# Fitting a nanobody to a DUF4625 domain-containing protein

The target, possibly one domain of this Ignavibacteriota bacterium protein: MKFVNFLLLFTFLLVTSCSNKPEPNLELFSPEAFAFDVGDYWEVNAEVYAKGFDYKESGDTVISKLVYWIDLVSPKGDTLKSIFDDSIEEYSNKVIPEMSLEAQLEIDTSYVKGNYKFIFNVKDDISKQKKSITAKFELE

The starting nanobody: QVQLVETGGGLVQPGGSLRLSCTASGFTFSSYAMTWYRQAPGKQRELVAVINSDGSDTNYTDSVRGRFTISRDNTKNMVYLQMNSLKPEDTAVYYCNVFGRRSWGQGTQVTVSS

Predicted complex (target, then binder):
Amino acid sequence: MKFVNFLLLFTFLLVTSCSNKPEPNLELFSPEAFAFDVGDYWEVNAEVYAKGFDYKESGDTVISKLVYWIDLVSPKGDTLKSIFDDSIEEYSNKVIPEMSLEAQLEIDTSYVKGNYKFIFNVKDDISKQKKSITAKFELE
Amino acid sequence: QVQLVETGGGLVQPGGSLRLSCTASGFTFSSYAMTWYRQAPGKQRELVAVINSDGSDTNYTDSVRGRFTISRDNTKNMVYLQMNSLKPEDTAVYYCNVFGRRSWGQGTQVTVSS
């Protein structure tokens, strides 16, 4: 006569929220720049998106920081470095998937007409990864 | 609101020197490149010099290269133009400005005359 002891095994389901933190892979995408003539100057707007930047945790908060600077390339190929510098530091309760990086300039009519470029230079202040991307515009 | 105040102009003989100063307020000065422009009577305003946001890179129009030096002090929100070996052709009202912005001060008159 075999007695089967019913042992109630309470299996603790360890829900590890453990995705290992993926390796950061800074990527810049969707560069846009355009100029429109507002009479005695051009209003130039530019935007670039970033993803794959790193984060750090402080309690319940996720922190990401990008530092960026913009170079201007003239139609002749002359480059003026760092016409604008900024940083974006974002605080969230979740990992931040993307940031937008923007510039707005008023360029007067003393500038030669033609094809210009912005070079967006972006550094992830946490991973130290650095990438650059070009946004083209024309002064007509 | 951006405010720019130019000082240091005056009357000087050919071959002389002047130092222009610009005090800036109303924006994050250290984030922007700064420029000097000049406008002579009956002429269009022309770019003279540019300095990037941290002062590490400069450029000049050909007529002033080697004679003028642009510099900045981000702790004082100031930009400078050291003008050496002045010529009558340098006679103009000089303006500083924020690169990519169109807020003008009163300017400072430089007159080079014997």

The site centers on two stretches of the target, T79 to D85 and L105 to Y111, together with D40, Y41 and L72. Much of it is strand, mixing hydrophobic and acidic side chains. Numbering runs sequentially along each chain, without an antibody scheme.

All structures and binding effects here are computed, and none is measured. Each candidate is compared with the template, the best design so far.

## 1. F99N

The binder's F99, in CDR3, rests against the target's L72, L80, I83 and Y111. Can asparagine replace it?

Prediction: The mutation is predicted to be strongly deleterious, and no reliable binding mode emerges. A small polar amide probably cannot fill this hydrophobic patch as the ring does.

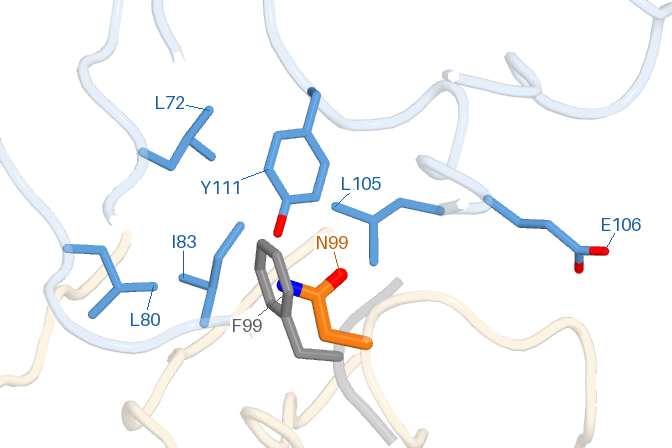
F99N near the target's L72, L80, I83 and Y111, with the old side chain gray, the new one orange and target residues blue. Dashes in these pictures mark polar contacts in a single prediction; some don't hold up in repeat predictions, and the text doesn't count them.

## 2. G100D

The binder's G100, also in CDR3, forms a backbone hydrogen bond with the target's E106. What does aspartate do here?

Prediction: The candidate ranks lower, and its placement is uncertain. Any side chain may disturb this close backbone pairing, and an acid could also repel E106.

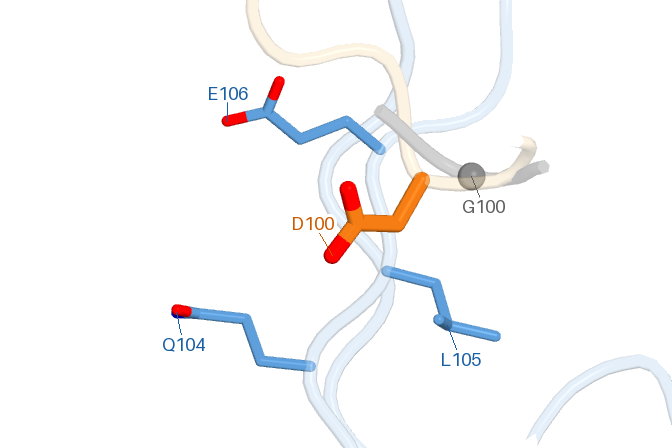
G100D beside the target's Q104, L105 and E106.

## 3. Y32N + V50L + R102Y

On the binder, Y32 (CDR1) touches the target's F84 and V50 (CDR2) touches L80. R102 (CDR3) forms a salt bridge with D40 and lies against Y41 and E106. What if all three change?

Prediction: There is a large predicted gain, and this becomes the template. N32 and L50 keep the same partners. Y102 gives up the salt bridge but contacts D40, Y41, E106 and D108, with a backbone hydrogen bond to E106. The binder's framework Y37 shifts its hydrogen bond from D108 to Y111. Leucine may cover L80 better, but no single mutation can be credited.

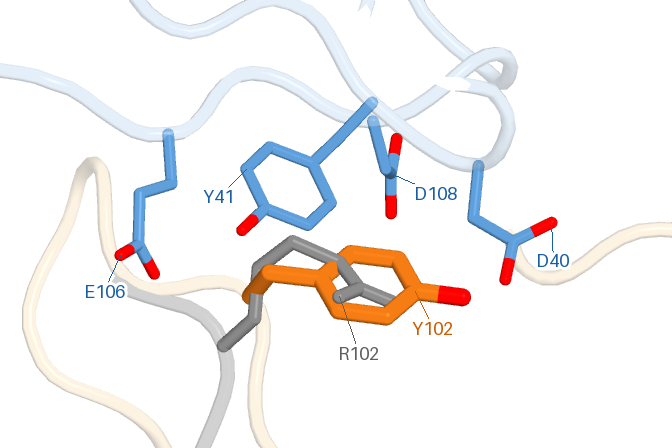
R102Y among the target's D40, Y41, E106 and D108.

## 4. L50G

The binder's L50 leans on the target's L80. How does glycine compare?

Prediction: Predicted affinity falls sharply, with no dependable docking. Removing the side chain probably leaves L80 uncovered and may loosen the strand leading into CDR2.

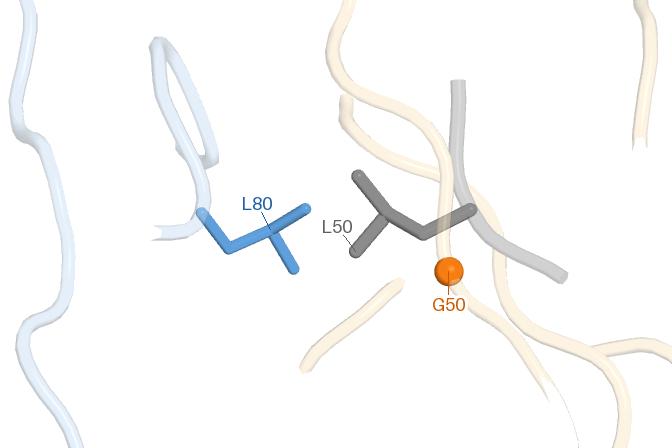
L50G opposite the target's L80.

## 5. A33M + D57Y + G100L

The binder's A33 (CDR1) touches the target's I83 and pairs with its backbone. D57 (CDR2) touches K81, and G100 pairs with E106. What do three larger residues do?

Prediction: The set is predicted to be highly damaging, and the complex cannot be modelled with confidence. Crowding at the backbone pairings is plausible, though the effects cannot be separated.

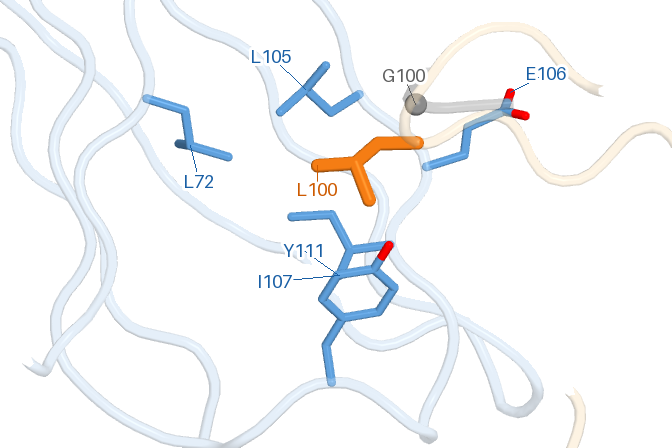
G100L near the target's L105, E106 and I107.

## 6. N32R + R101H + Y102D

The binder's N32 touches the target's F84, R101 (CDR3) grazes E106, and Y102 spans D40, Y41, E106 and D108. How does this rearrangement of charges fare?

Prediction: It ranks far lower. H101 gains a backbone hydrogen bond with E106, but R32 leaves F84 and only brushes L105, while D102 sits near the like-charged D108. The binder's S31 and A33 lose their backbone bonds to D85 and I83. Repulsion and disrupted CDR1 pairing may both contribute.

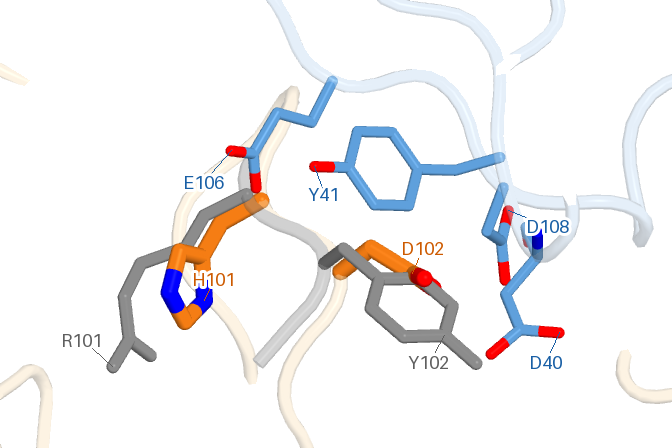
Y102D and R101H near the target's D40, Y41, E106 and D108.

## 7. S53L

The binder's S53, in CDR2, hydrogen-bonds to the target's D85. What follows if leucine replaces the hydroxyl-bearing residue?

Prediction: The mutation is predicted to be beneficial and joins the template. L53 lies along S82, I83, F84 and D85 and bonds backbone to backbone with S82. The binder's S31 gains a hydrogen bond to D85, and L47 reaches Y111. Leucine probably buries more surface while S31 takes over the polar role.

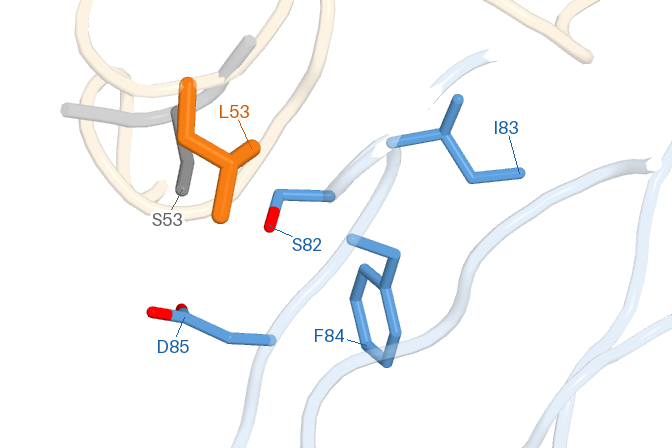
S53L along the target's S82, I83, F84 and D85.

## 8. G100Y

The binder's G100 meets the target's E106 through backbone alone. What happens with an aromatic ring there?

Prediction: The result is a large predicted loss. Y100 keeps the backbone bond and touches F84 and L105, but the binder's Y102 no longer rests against E106 or D108. The added side chain seems to displace its CDR3 neighbors.

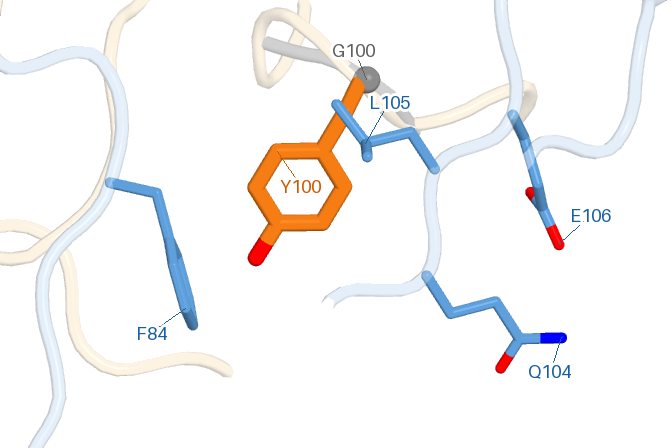
G100Y beside the target's F84, L105 and E106.

## 9. A33Y + L53T + Y102A

The binder's A33 pairs with the target's I83, L53 covers S82 to D85, and Y102 spans D40, Y41, E106 and D108. What if the first grows and the others shrink?

Prediction: The candidate ranks far lower and has no trustworthy placement. Tyrosine may crowd I83 while threonine and alanine surrender contact area, but their shares are unknown.

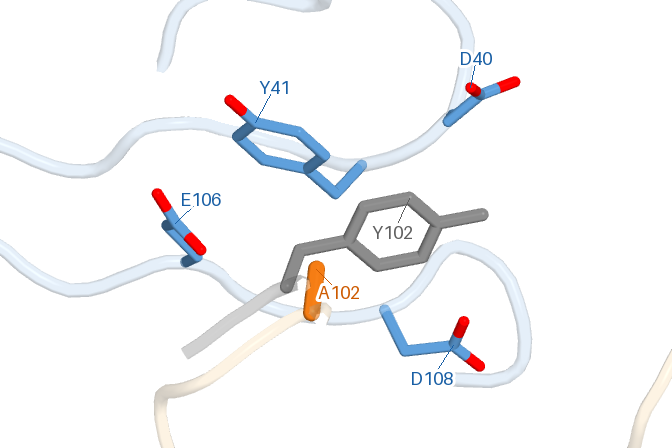
Y102A near the target's D40, Y41, E106 and D108.

## 10. S31N + A33Q + Y102F

The binder's S31 (CDR1) hydrogen-bonds with the target's D85, A33 adjoins I83, and Y102 lies by Y41 and its acidic neighbors. How do two amides and a phenylalanine fare?

Prediction: Predicted affinity drops steeply, and the binding mode is unresolved. Like the other candidates that enlarge residue 33, this one may be crowded at I83, though the accompanying mutations could also matter.

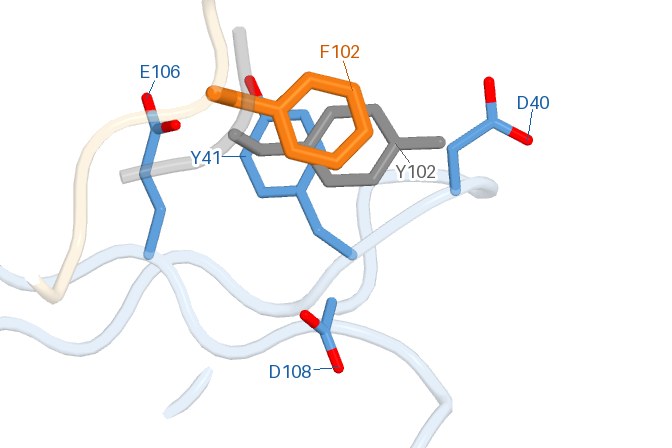
Y102F near the target's D40, Y41, E106 and D108.

## 11. A33G

The binder's A33 touches the target's I83 as well as bonding to its backbone. What does removing the methyl group do?

Prediction: It is predicted to be advantageous, and G33 enters the template. The backbone bond survives without the side-chain contact. Elsewhere, the binder's N32 regains F84, D57 meets L80 and F99 reaches I107. Glycine probably lets the surfaces settle closer.

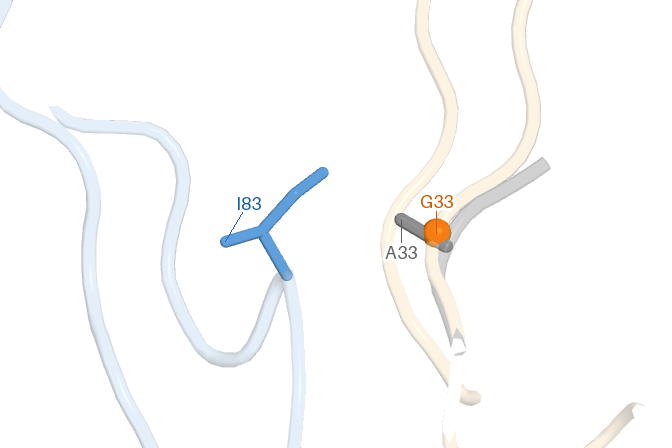
A33G against the target's I83.

## 12. G100L

The binder's G100 still pairs with the target's E106. How does leucine fare here as the only mutation?

Prediction: It is predicted to be strongly deleterious. L100 keeps the backbone bond and touches L105. The binder's F99 trades I107 for L80, and N32 loses F84. With acidic, aromatic and aliphatic replacements all ranking lower, this position seems to need glycine's small size or flexibility.

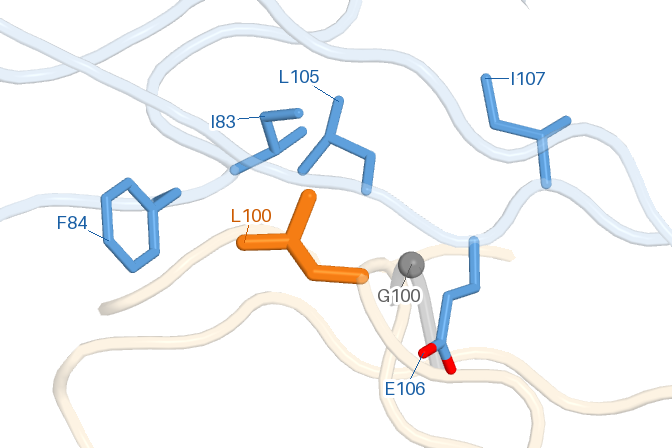
G100L beside the target's F84, L105, E106 and I107.

## 13. G33A + T35F + L53I

The binder's G33 pairs with the target's I83, T35 (CDR1) lightly brushes Y111, and L53 covers S82 to D85. What does this hydrophobic trio do?

Prediction: There is a large predicted loss. A33 touches I83 again, F35 meets Y111, and I53 keeps leucine's partners. However, the binder's Y37 and L47 no longer press against Y111, and N32 loses F84. F35 may push these framework residues off the target, and reversing A33G probably costs something too.

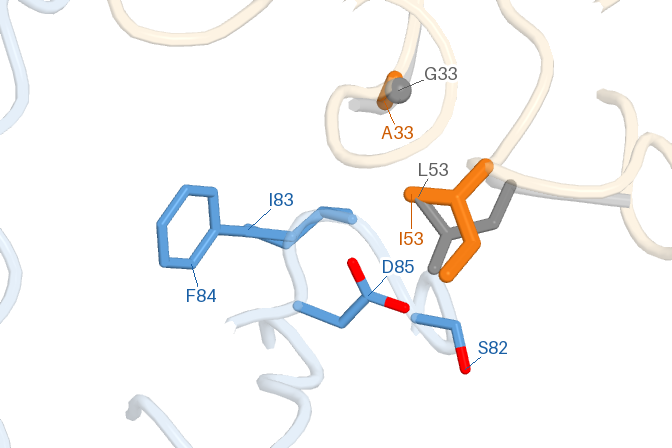
L53I and G33A along the target's S82, I83, F84 and D85.

## 14. L53P

The binder's L53 covers the target's S82 to D85 and bonds to the S82 backbone. Can proline stand in?

Prediction: The candidate ranks much lower. P53 touches only S82 and D85, and the backbone bond disappears, probably because proline has no amide hydrogen to donate. The binder's S31 and N52 also lose hydrogen bonds to D85 and K81, respectively.

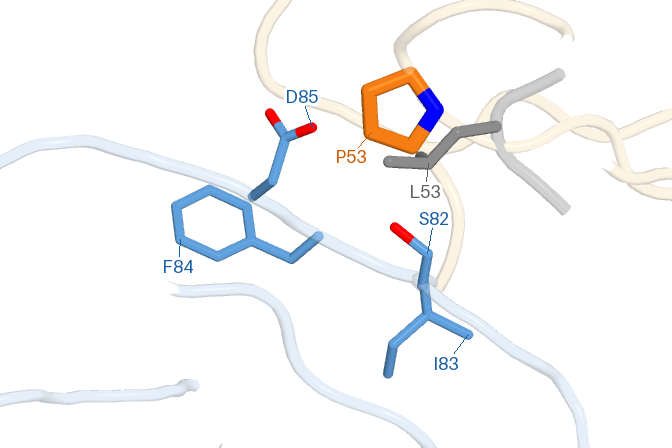
P53 from L53P, beside the target's S82, I83, F84 and D85.

## 15. Y102R

The binder's Y102 contacts the target's D40, Y41, E106 and D108. What does restoring the original arginine do?

Prediction: The mutation is predicted to be neutral, so the template keeps Y102. R102 forms salt bridges with D40 and D108 and still touches Y41 and E106. The binder's Y37 loses its hydrogen bond to Y111, and W104 leaves D108. These trades appear to cancel, hinting that the gain in candidate 3 owes more to Y32N or V50L.

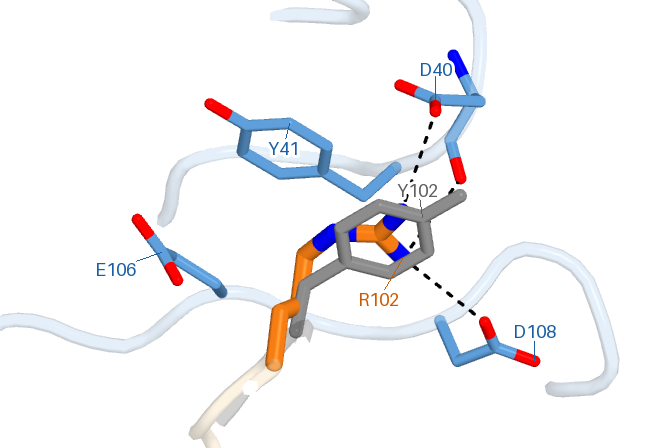
Y102R among the target's D40, Y41, E106 and D108.

## 16. L53F

The binder's L53 lies along the target's S82 to D85. How does a larger, aromatic side chain compare?

Prediction: Predicted affinity falls sharply. F53 reaches W69 and still touches S82 and D85, but loses I83, F84 and the S82 backbone bond. The binder's N52 also loses its bond to K81. The rigid ring probably lifts CDR2 from the strand, suggesting that shape matters as well as hydrophobicity.

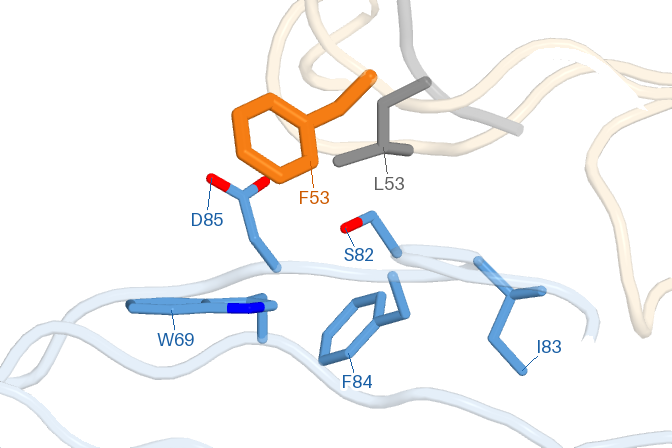
L53F near the target's W69 and S82 to D85.

## The resulting design

Candidate 11 is the best overall, carrying Y32N + A33G + V50L + S53L + R102Y. It ranks far higher than the start, and its predicted interface is confident.

Its sequence: QVQLVETGGGLVQPGGSLRLSCTASGFTFSSNGMTWYRQAPGKQRELVALINLDGSDTNYTDSVRGRFTISRDNTKNMVYLQMNSLKPEDTAVYYCNVFGRYSWGQGTQVTVSS

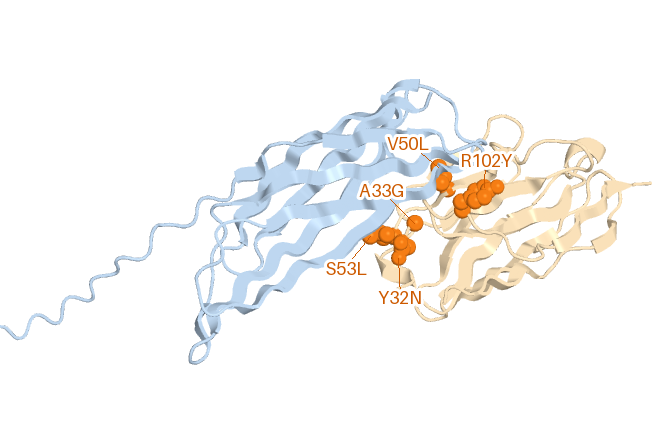
The final complex, with the target pale blue, the binder pale orange and side chains that differ from the start as orange spheres.

## What does this target want from a binder?

The predictions favor close backbone pairing, with the binder's S31, G33, L53 and G100 bonded to the target's D85, I83, S82 and E106, respectively. Glycine is preferred at 33 and 100, and leucine at 53.

They also favor hydrophobic cover from the binder: F99 against the target's L72, I83, L105, I107 and Y111, and L50 against L80. N32 sits on F84, though its own benefit is not isolated. At 102, tyrosine and arginine suit the acidic patch about equally. From the framework, Y37 and L47 meet Y111, while R45 and W104 meet D108.

The predictions disfavor a small polar residue at 99, glycine at 50, and proline or phenylalanine at 53. Side chains at 100 rank lower even when they add contacts. Bulk at 33 or 35 and an acid at 102 also look risky, though these appear only alongside other mutations.